User: The target is a TraR/DksA family transcriptional regulator from the Pseudomonas syringae group, possibly one domain of the protein. The binder is a 90-residue minibinder.
Target sequence: MTKEKLLAMRADDYMNAEQHAFFVELLQNMKVEIHERIEQSRIAIESLDTPADPADAASVEEERHWLVNVIDRDQRMLPQLEMALSRIAEDTFGWCD
Starting binder sequence: MPLDLFVVPPWSGPDGGVTFALIPIEDDPDRVLVARLEFDDGNVLPTLTPEPLTWDEAFDRADEDAPADYIALMRREVEEARARQRAAAA

Structure prediction before any mutation:
Amino acid sequence: MTKEKLLAMRADDYMNAEQHAFFVELLQNMKVEIHERIEQSRIAIESLDTPADPADAASVEEERHWLVNVIDRDQRMLPQLEMALSRIAEDTFGWCD
Amino acid sequence: MPLDLFVVPPWSGPDGGVTFALIPIEDDPDRVLVARLEFDDGNVLPTLTPEPLTWDEAFDRADEDAPADYIALMRREVEEARARQRAAAA
Repeated sequence: MTKEKLLAMRADDYMNAEQHAFFVELLQNMKVEIHERIEQSRIAIESLDTPADPADAASVEEERHWLVNVIDRDQRMLPQLEMALSRIAEDTFGWCD
Repeated sequence: MPLDLFVVPPWSGPDGGVTFALIPIEDDPDRVLVARLEFDDGNVLPTLTPEPLTWDEAFDRADEDAPADYIALMRREVEEARARQRAAAA
């Protein structure tokens, strides 16, 4: 996506055909990225060990909380993305009254 | 044409959510457009920054809208996503 194309998309029409297509592609790519990140986060959690040293154990627990938080937020986002894409597919009324 | 973007994990309350998509500029790798997407029951309200920002400026803008732990999440996710893209390109 070029700078000039993005700036032109901010022009006079609120949701013209170009803006609509761009937004659909953005939401689809976001959905793909989020699915991939959930999988990568699950793999990362399975790779964590519990070290004997208490300082190292605290660091691993922070990493686990981080990964769980990412998965939780990503899982909450997926239904919103699917609903938004479905509403857009129902024509011009997909995201606003 | 597929977008090359980084999606930040959403910051949300119980009724909806906000997320950021960082969209790299094809001709300017040091800058990014920030798309803030506010979701409410399947409705989406997108907002793009009026001009490209540096990566640091993008994080500073998000700091105005989100808690500090969300900003730390943003920075970490962007760094990991960029590292992933570099590895895939190699």
What does the site look like?

Reply: It is a helical surface of mixed character. Phe22, Phe23, Leu26, Leu27, Met30, Trp66, Val70, Met77 and Leu81 offer greasy and aromatic patches, while Glu33, Glu36, Arg37, Glu63, Arg73, Arg76 and Arg87 place charges among them. Poses and binding outcomes alike are computed here, not measured.

User: Take Glu26 to Arg first, a charge reversal in a binder loop. How does it fare against the starting design?

Reply: It ranks worse in the predictions, so Glu26 stays. Neither version settles into a pose that can be relied on, so there are no contacts to explain the drop.

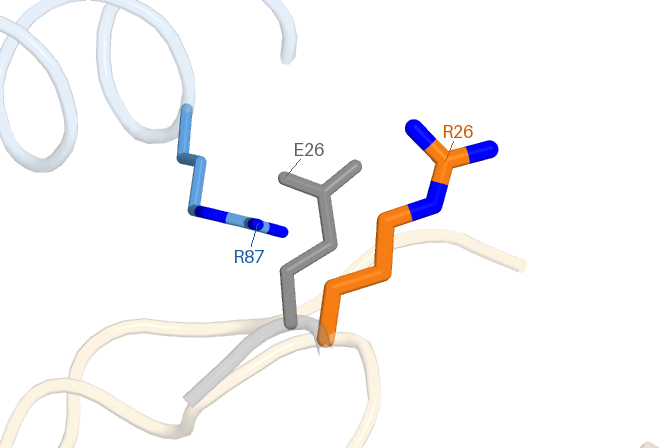
Binder Glu26 to Arg, with the old side chain in gray, the new one in orange and target Arg87 in blue. Only one of the repeated predictions is pictured each time, with dashes for its possible hydrogen bonds; some don't hold up in repeat predictions, and the text doesn't count them.

User: What about three substitutions together: Leu33 to Phe and Ala35 to Pro in strand 2, and Leu48 to Glu in strand 3?

Reply: Predicted binding is weaker, and the template is unchanged. Proline often disrupts strands and glutamate gives up a greasy side chain, so either could plausibly hurt. With no dependable pose before or after, that remains a guess, and the three effects can't be separated.

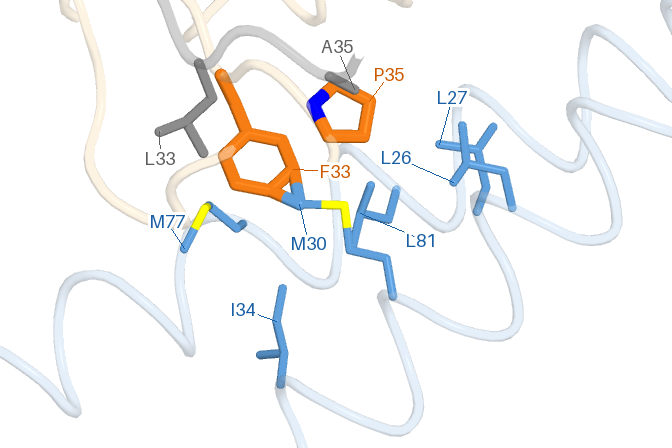
Binder Leu33 to Phe and Ala35 to Pro, with target Leu26, Leu27, Met30, Ile34, Met77 and Leu81.

User: And Met1 to Ser, at the start of the chain?

Reply: This variant is predicted to improve binding by a large margin and becomes the template. The model now finds a confident pose, yet Ser1 itself makes no lasting contact with the target. The contacts therefore don't say why so small a change matters so much.

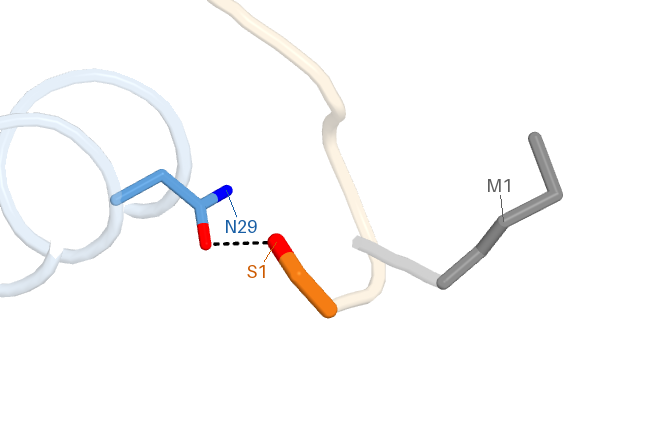
Binder Met1 to Ser, with target Asn29.

User: On that template, consider Thr47 to Ile in strand 3 with Leu73 to Glu and Arg76 to Gln in helix 2.

Reply: The modelled interaction gets far weaker, and all three changes are dropped. In the template, binder Leu73 lies against target Trp66 and Arg73, while binder Arg76 forms a salt bridge with target Glu63 and also rests on Trp66. Thr47 has no steady contact. The variant loses its confident pose. Giving up a greasy side chain beside Trp66 and a positive charge opposite Glu63 may both cost something, but this trial can't divide the blame.

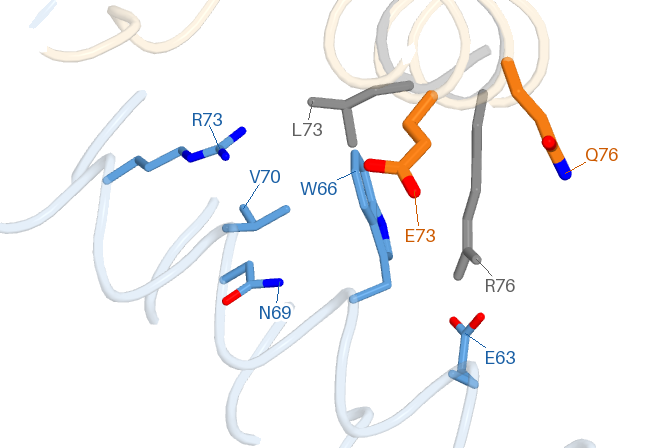
Binder Leu73 to Glu and Arg76 to Gln, with target Glu63, Trp66, Asn69, Val70 and Arg73.

User: Now the strands: Thr19 to Val, Phe39 to Leu and Pro46 to Ala. Help or harm?

Reply: Together they are expected to hurt badly, so the template keeps its originals. There, Thr19 touches target Met77, Phe39 nestles among Leu27, Met77, Gln80 and Leu81, and Pro46 meets Phe23. No reliable pose survives the swap. Leucine and alanine are smaller than what they replace and probably fill less of the space against the target, though no single substitution is isolated.

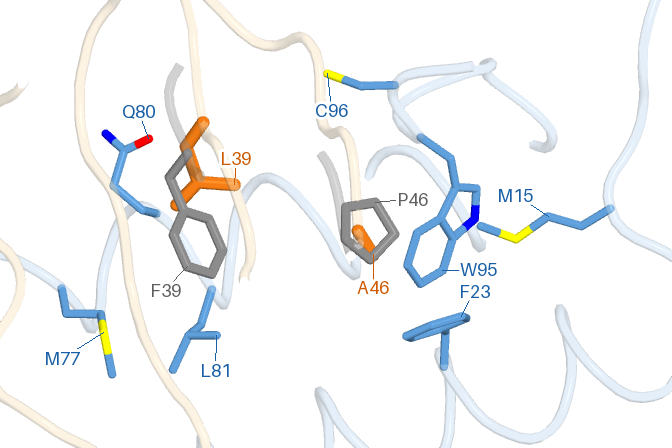
Binder Phe39 to Leu and Pro46 to Ala, with target Met15, Phe23, Met77, Gln80, Leu81, Trp95 and Cys96.

User: Does Pro10 to Val, in the loop before strand 1, change anything?

Reply: Predicted binding is about the same, and Pro10 is kept. The backbone at position 10 holds its hydrogen bond to target Arg73 either way, but valine loses the proline's packing against Arg73 and Met77. Nearby, Val7 and Pro9 pick up Met77 and Ser12 picks up Arg76, while Pro9 lets go of Arg37 and Val70. These gains and losses may roughly cancel.

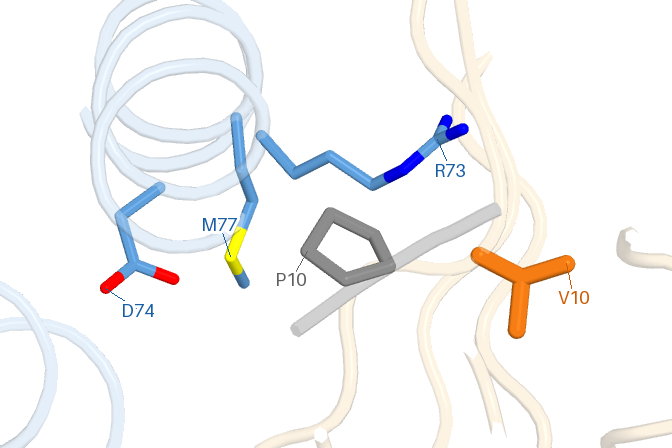
Binder Pro10 to Val, with target Arg73, Asp74 and Met77.

User: Next come four at once: Gly17 to Trp in strand 1, Thr47 to Ile and Leu48 to Tyr in strand 3, and Tyr70 to Glu in helix 2.

Reply: The set ranks better and becomes the new template. Trp17 covers target Arg76 and Gln80, where glycine had no steady contact. Tyr48 keeps Leu48's packing on Phe22 and adds Leu6 and Met9. Glu70 replaces a glancing touch on Arg73 with a salt bridge, a natural match of opposite charges. Position 47 stays free of steady contact, and Val44 gains Phe23. Which change matters most is unknown.

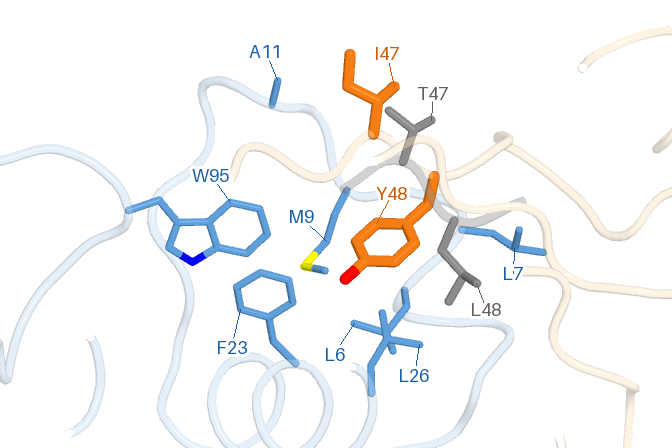
Binder Leu48 to Tyr and Thr47 to Ile, with target Leu6, Leu7, Met9, Ala11, Phe23, Leu26 and Trp95.

User: What does Leu73 to Glu do alone?

Reply: It is predicted to impair binding severely, and Leu73 remains. Leucine rests on target Trp66; with glutamate, the confident pose disappears. Since nothing else changes, the loss belongs to this substitution. A charged side chain is probably a poorer neighbour for the tryptophan than a greasy one.

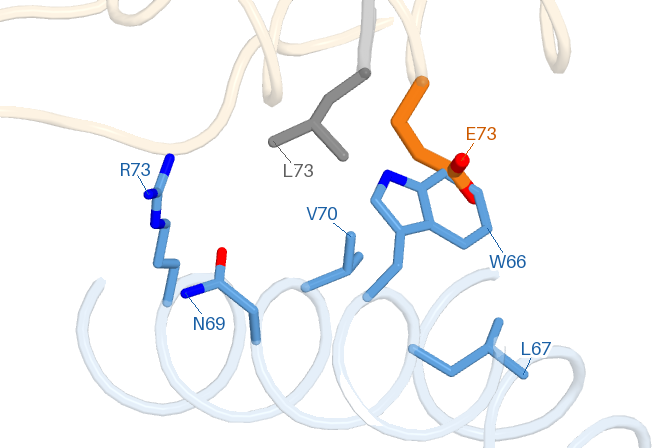
Binder Leu73 to Glu, with target Trp66, Leu67, Asn69, Val70 and Arg73.

User: And the same substitution alongside Pro50 to Ala, in a loop, and Ala90 to Gln, at the chain's end?

Reply: Predicted binding is weaker again, though less drastically, and the template stands. Here the pose survives, with Glu73 still against Trp66. Pro50's faint contact with target Leu7 goes, and position 90 has no steady contact in either version. Elsewhere, Tyr48 gains Leu26 and Ile23 loses Phe22. The acidic side chain may again suit Trp66 poorly, but three changes share the result.

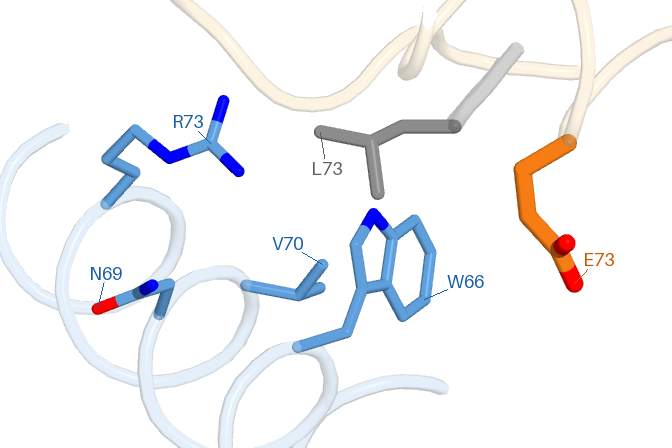
Binder Leu73 to Glu, with target Trp66, Asn69, Val70 and Arg73.

User: Try Leu3 to Tyr in the first loop, Leu37 to Phe in strand 2, Leu45 to Tyr in strand 3 and Arg84 to Lys in helix 2.

Reply: This combination ranks far worse and is not adopted. Leu3 packs against target Phe22, Glu25, Leu26 and Asn29, with a backbone hydrogen bond to Asn29; Tyr3 keeps only packing on Asn29. Phe37 holds Met30 and adds Phe23, Leu26 and Leu27. Lys84 loses Arg84's contact with Gln40, and position 45 has no steady contact throughout. Val7 gains Met77, while Ile23 loses Phe22. The losses around position 3 may outweigh the gains, but that is only an inference.

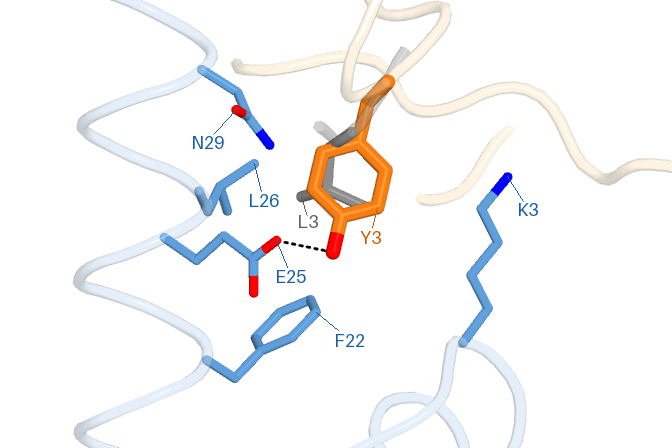
Binder Leu3 to Tyr, with target Lys3, Phe22, Glu25, Leu26 and Asn29.

User: How about larger aromatics: Glu26 to Trp in a loop, with Asn43 to Tyr and Pro46 to Trp in strand 3?

Reply: They are expected to hurt a great deal, so none is carried forward. In the template, Glu26 brushes target Lys3, Asn43 brushes Arg87, and Pro46 sits on Phe23. The variant has no dependable pose. Three much bulkier side chains may not fit, though the trial doesn't show which one fails.

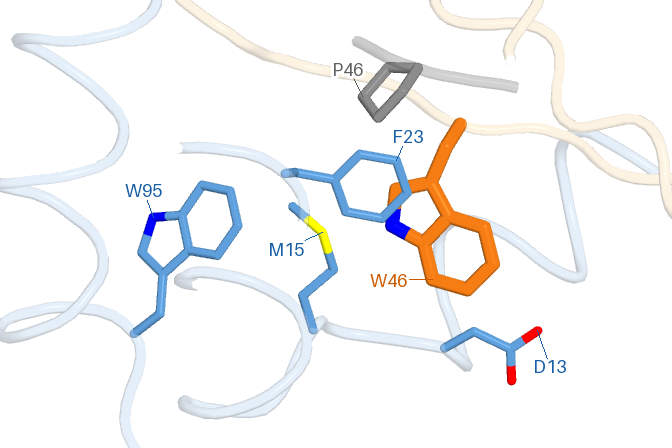
Binder Pro46 to Trp, with target Asp13, Met15, Phe23 and Trp95.

User: Then Leu5 to Ser, Val8 to Gln and Thr49 to Trp, all in loops, plus Leu73 to Trp in helix 2?

Reply: The modelled interaction gets much weaker, and the template holds. Leu5 packs against target Asn29, Met30 and Glu33; Ser5 retains only a hydrogen bond to Glu33. Gln8 matches Val8's slight contact with Arg37, Trp49 loses a slight one with Leu7, and Trp73 still rests on Trp66. Leu3 also loses Asn29, and Val7 loses Ile34. Small, polar serine probably can't replace leucine's greasy packing, but the other changes may contribute.

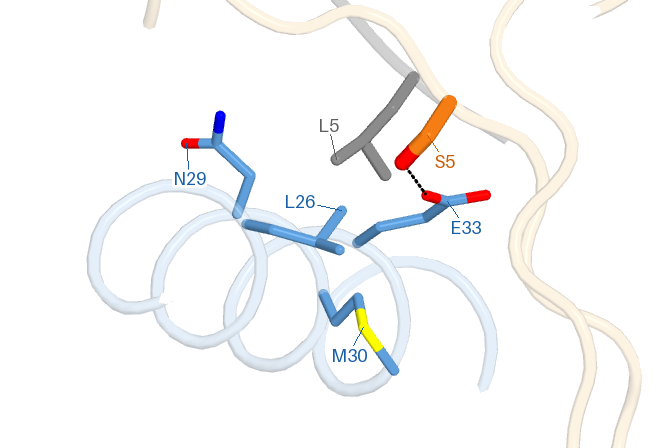
Binder Leu5 to Ser, with target Leu26, Asn29, Met30 and Glu33.

User: Asn43 to Asp puts a negative charge near target Arg87. What happens?

Reply: Predicted binding is far weaker, and Asn43 stays. Asparagine makes only light contact with Arg87, and the aspartate version has no confident pose. Simple charge attraction would suggest the opposite, so the contacts leave this result unexplained.

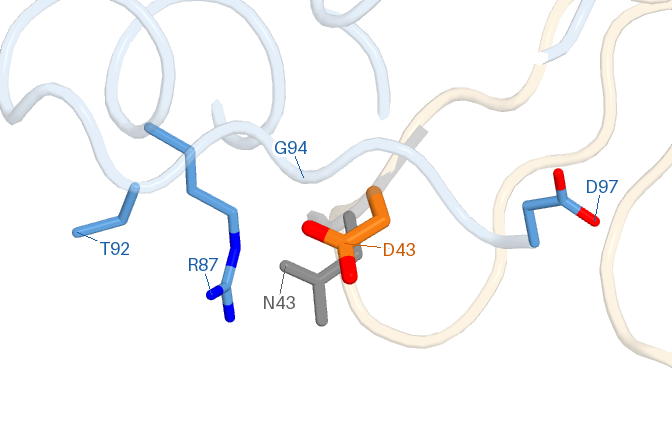
Binder Asn43 to Asp, with target Arg87, Thr92, Gly94 and Asp97.

User: And Thr49 to Ala alone, in the loop after strand 3?

Reply: It ranks far worse, so threonine is retained. Thr49 only grazes target Leu7, and the pose is lost with alanine. So slight a contact hardly accounts for so large a drop.

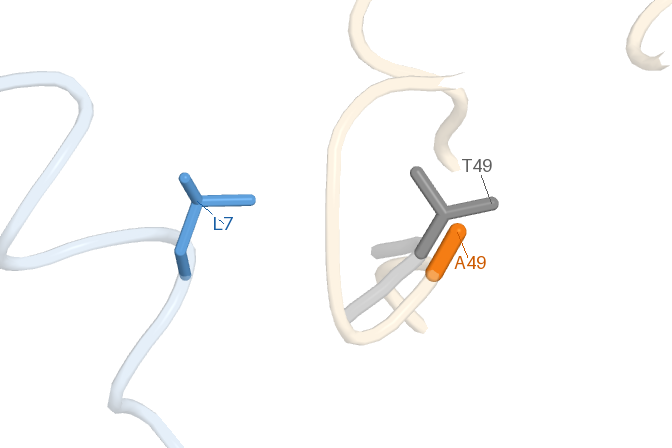
Binder Thr49 to Ala, with target Leu7.

User: What of Glu26 to Tyr in a loop, Leu33 to Phe and Asp40 to Ser in strand 2, and Leu73 to Trp in helix 2?

Reply: This group is predicted to impair binding strongly, and the template is untouched. Beforehand, Leu73 packs on target Trp66, Glu26 and Asp40 have only slight contact with Lys3 and Gln80 respectively, and Leu33 has nothing steady. Afterwards no pose is reliable, so the cause can't be assigned.

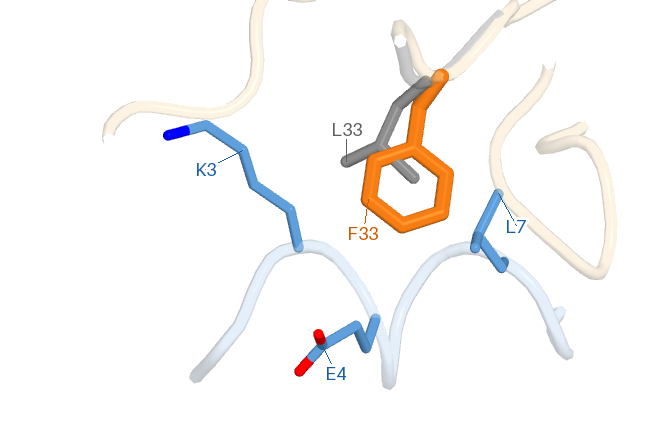
Binder Leu33 to Phe, with target Lys3, Glu4 and Leu7.

User: Does Leu5 tolerate Glu?

Reply: Not in the model: binding is expected to suffer heavily, and Leu5 is kept. The leucine's packing on target Asn29, Met30 and Glu33 gives way to no confident pose. This single substitution removes a greasy side chain and probably adds repulsion from Glu33.

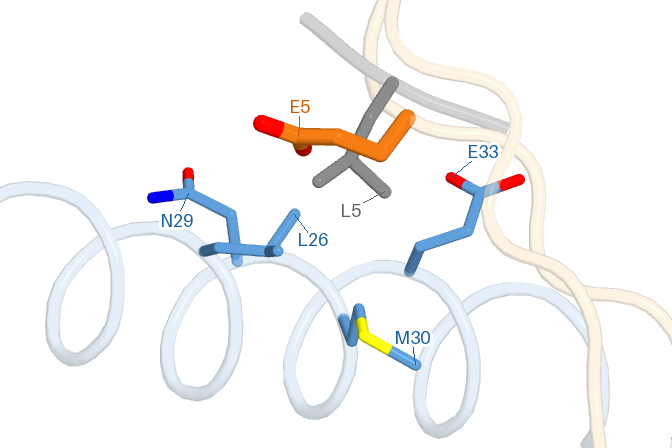
Binder Leu5 to Glu, with target Leu26, Asn29, Met30 and Glu33.

User: Consider Pro10 to Phe and Gly42 to Glu in loops, Tyr48 to Ile in strand 3 and Glu77 to Tyr in helix 2.

Reply: Together they rank worse, and the template remains. The pose shifts. Phe10 has a weaker hold on target Arg73 and Met77; Glu42 swaps a backbone hydrogen bond to Gln80 for a light touch on Arg87. Ile48 keeps Phe22 but loses Leu6 and Met9, perhaps because it is smaller than tyrosine. Tyr77 keeps Arg37 and adds Trp66 and Val70. Val7 gains Met77, but Leu3 loses Phe22 and Glu25, and Phe39 loses Met77. No one change can be singled out.

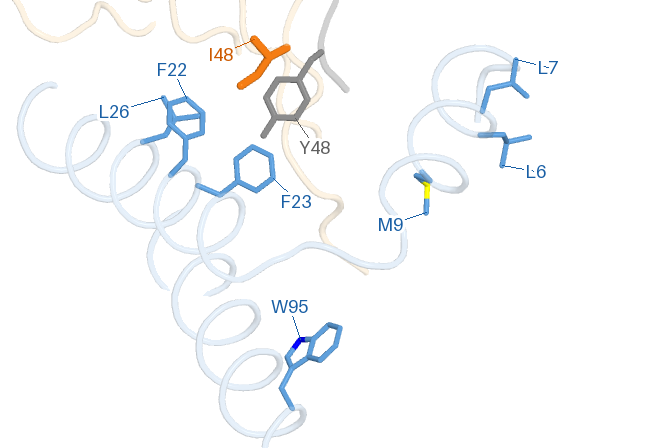
Binder Tyr48 to Ile, with target Leu6, Leu7, Met9, Phe22, Phe23, Leu26 and Trp95.

User: And Asp4 to Arg, Val8 to Leu and Thr49 to Ala, all in loops?

Reply: Predicted binding is far stronger, and this variant becomes the template. Leu8 gains a backbone hydrogen bond to target Arg37, where Val8 made only slight contact. Arg4 and Ala49 have no steady contact. Leu5 trades Glu33 for Leu26, Glu70 adds packing on Trp66, Glu77 gains a hydrogen bond to Trp66, and Ile23 loses Phe22. A better-seated first loop may contribute. Thr49 to Ala hurts alone, so its effect appears to depend on its companions.

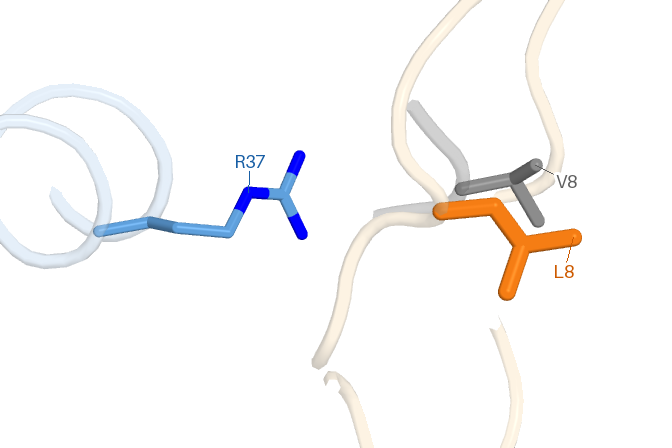
Binder Val8 to Leu, with target Arg37.

User: Which design ends up best?

Reply: That last variant does, and it is predicted to be far better than the starting design.
Final binder sequence: SPLRLFVLPPWSGPDGWVTFALIPIEDDPDRVLVARLEFDDGNVLPIYAPEPLTWDEAFDRADEDAPADEIALMRREVEEARARQRAAAA

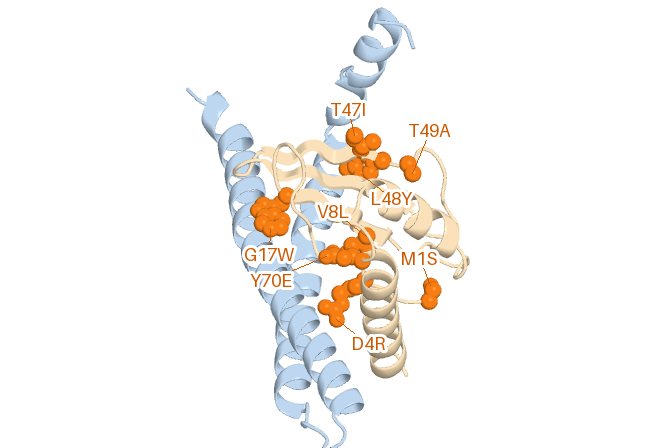
The whole final complex, with the target in pale blue, the binder in pale orange and side chains that differ from the start as orange spheres.

User: So what does this target want from a binder?

Reply: The predictions favor a greasy first loop, with Leu5 against Leu26, Asn29 and Met30; serine there fails in a group and glutamate fails alone. Backbone hydrogen bonds from positions 7, 8 and 10 reach Arg37 and Arg73, and Pro10 can become valine at little cost.

On the strands, they favor Phe39 against Leu27, Met77 and Leu81, and Pro46 on Phe23, though replacements at both were tested only in groups. Trp17 over the arginines and Tyr48 on Phe22 also belong to a successful group, so their separate worth is uncertain.

Helix 2 wants a greasy residue at 73, facing Trp66; glutamate there hurts even alone. Around it, charges should be paired: Glu70 with Arg73, Arg76 with Glu63, and Arg84 with Glu36.

Avoid acidic side chains at 5 and 73, and don't assume quiet positions are free to change. Substitutions at 1, 43 and 49 shift the predictions greatly despite little or no direct contact.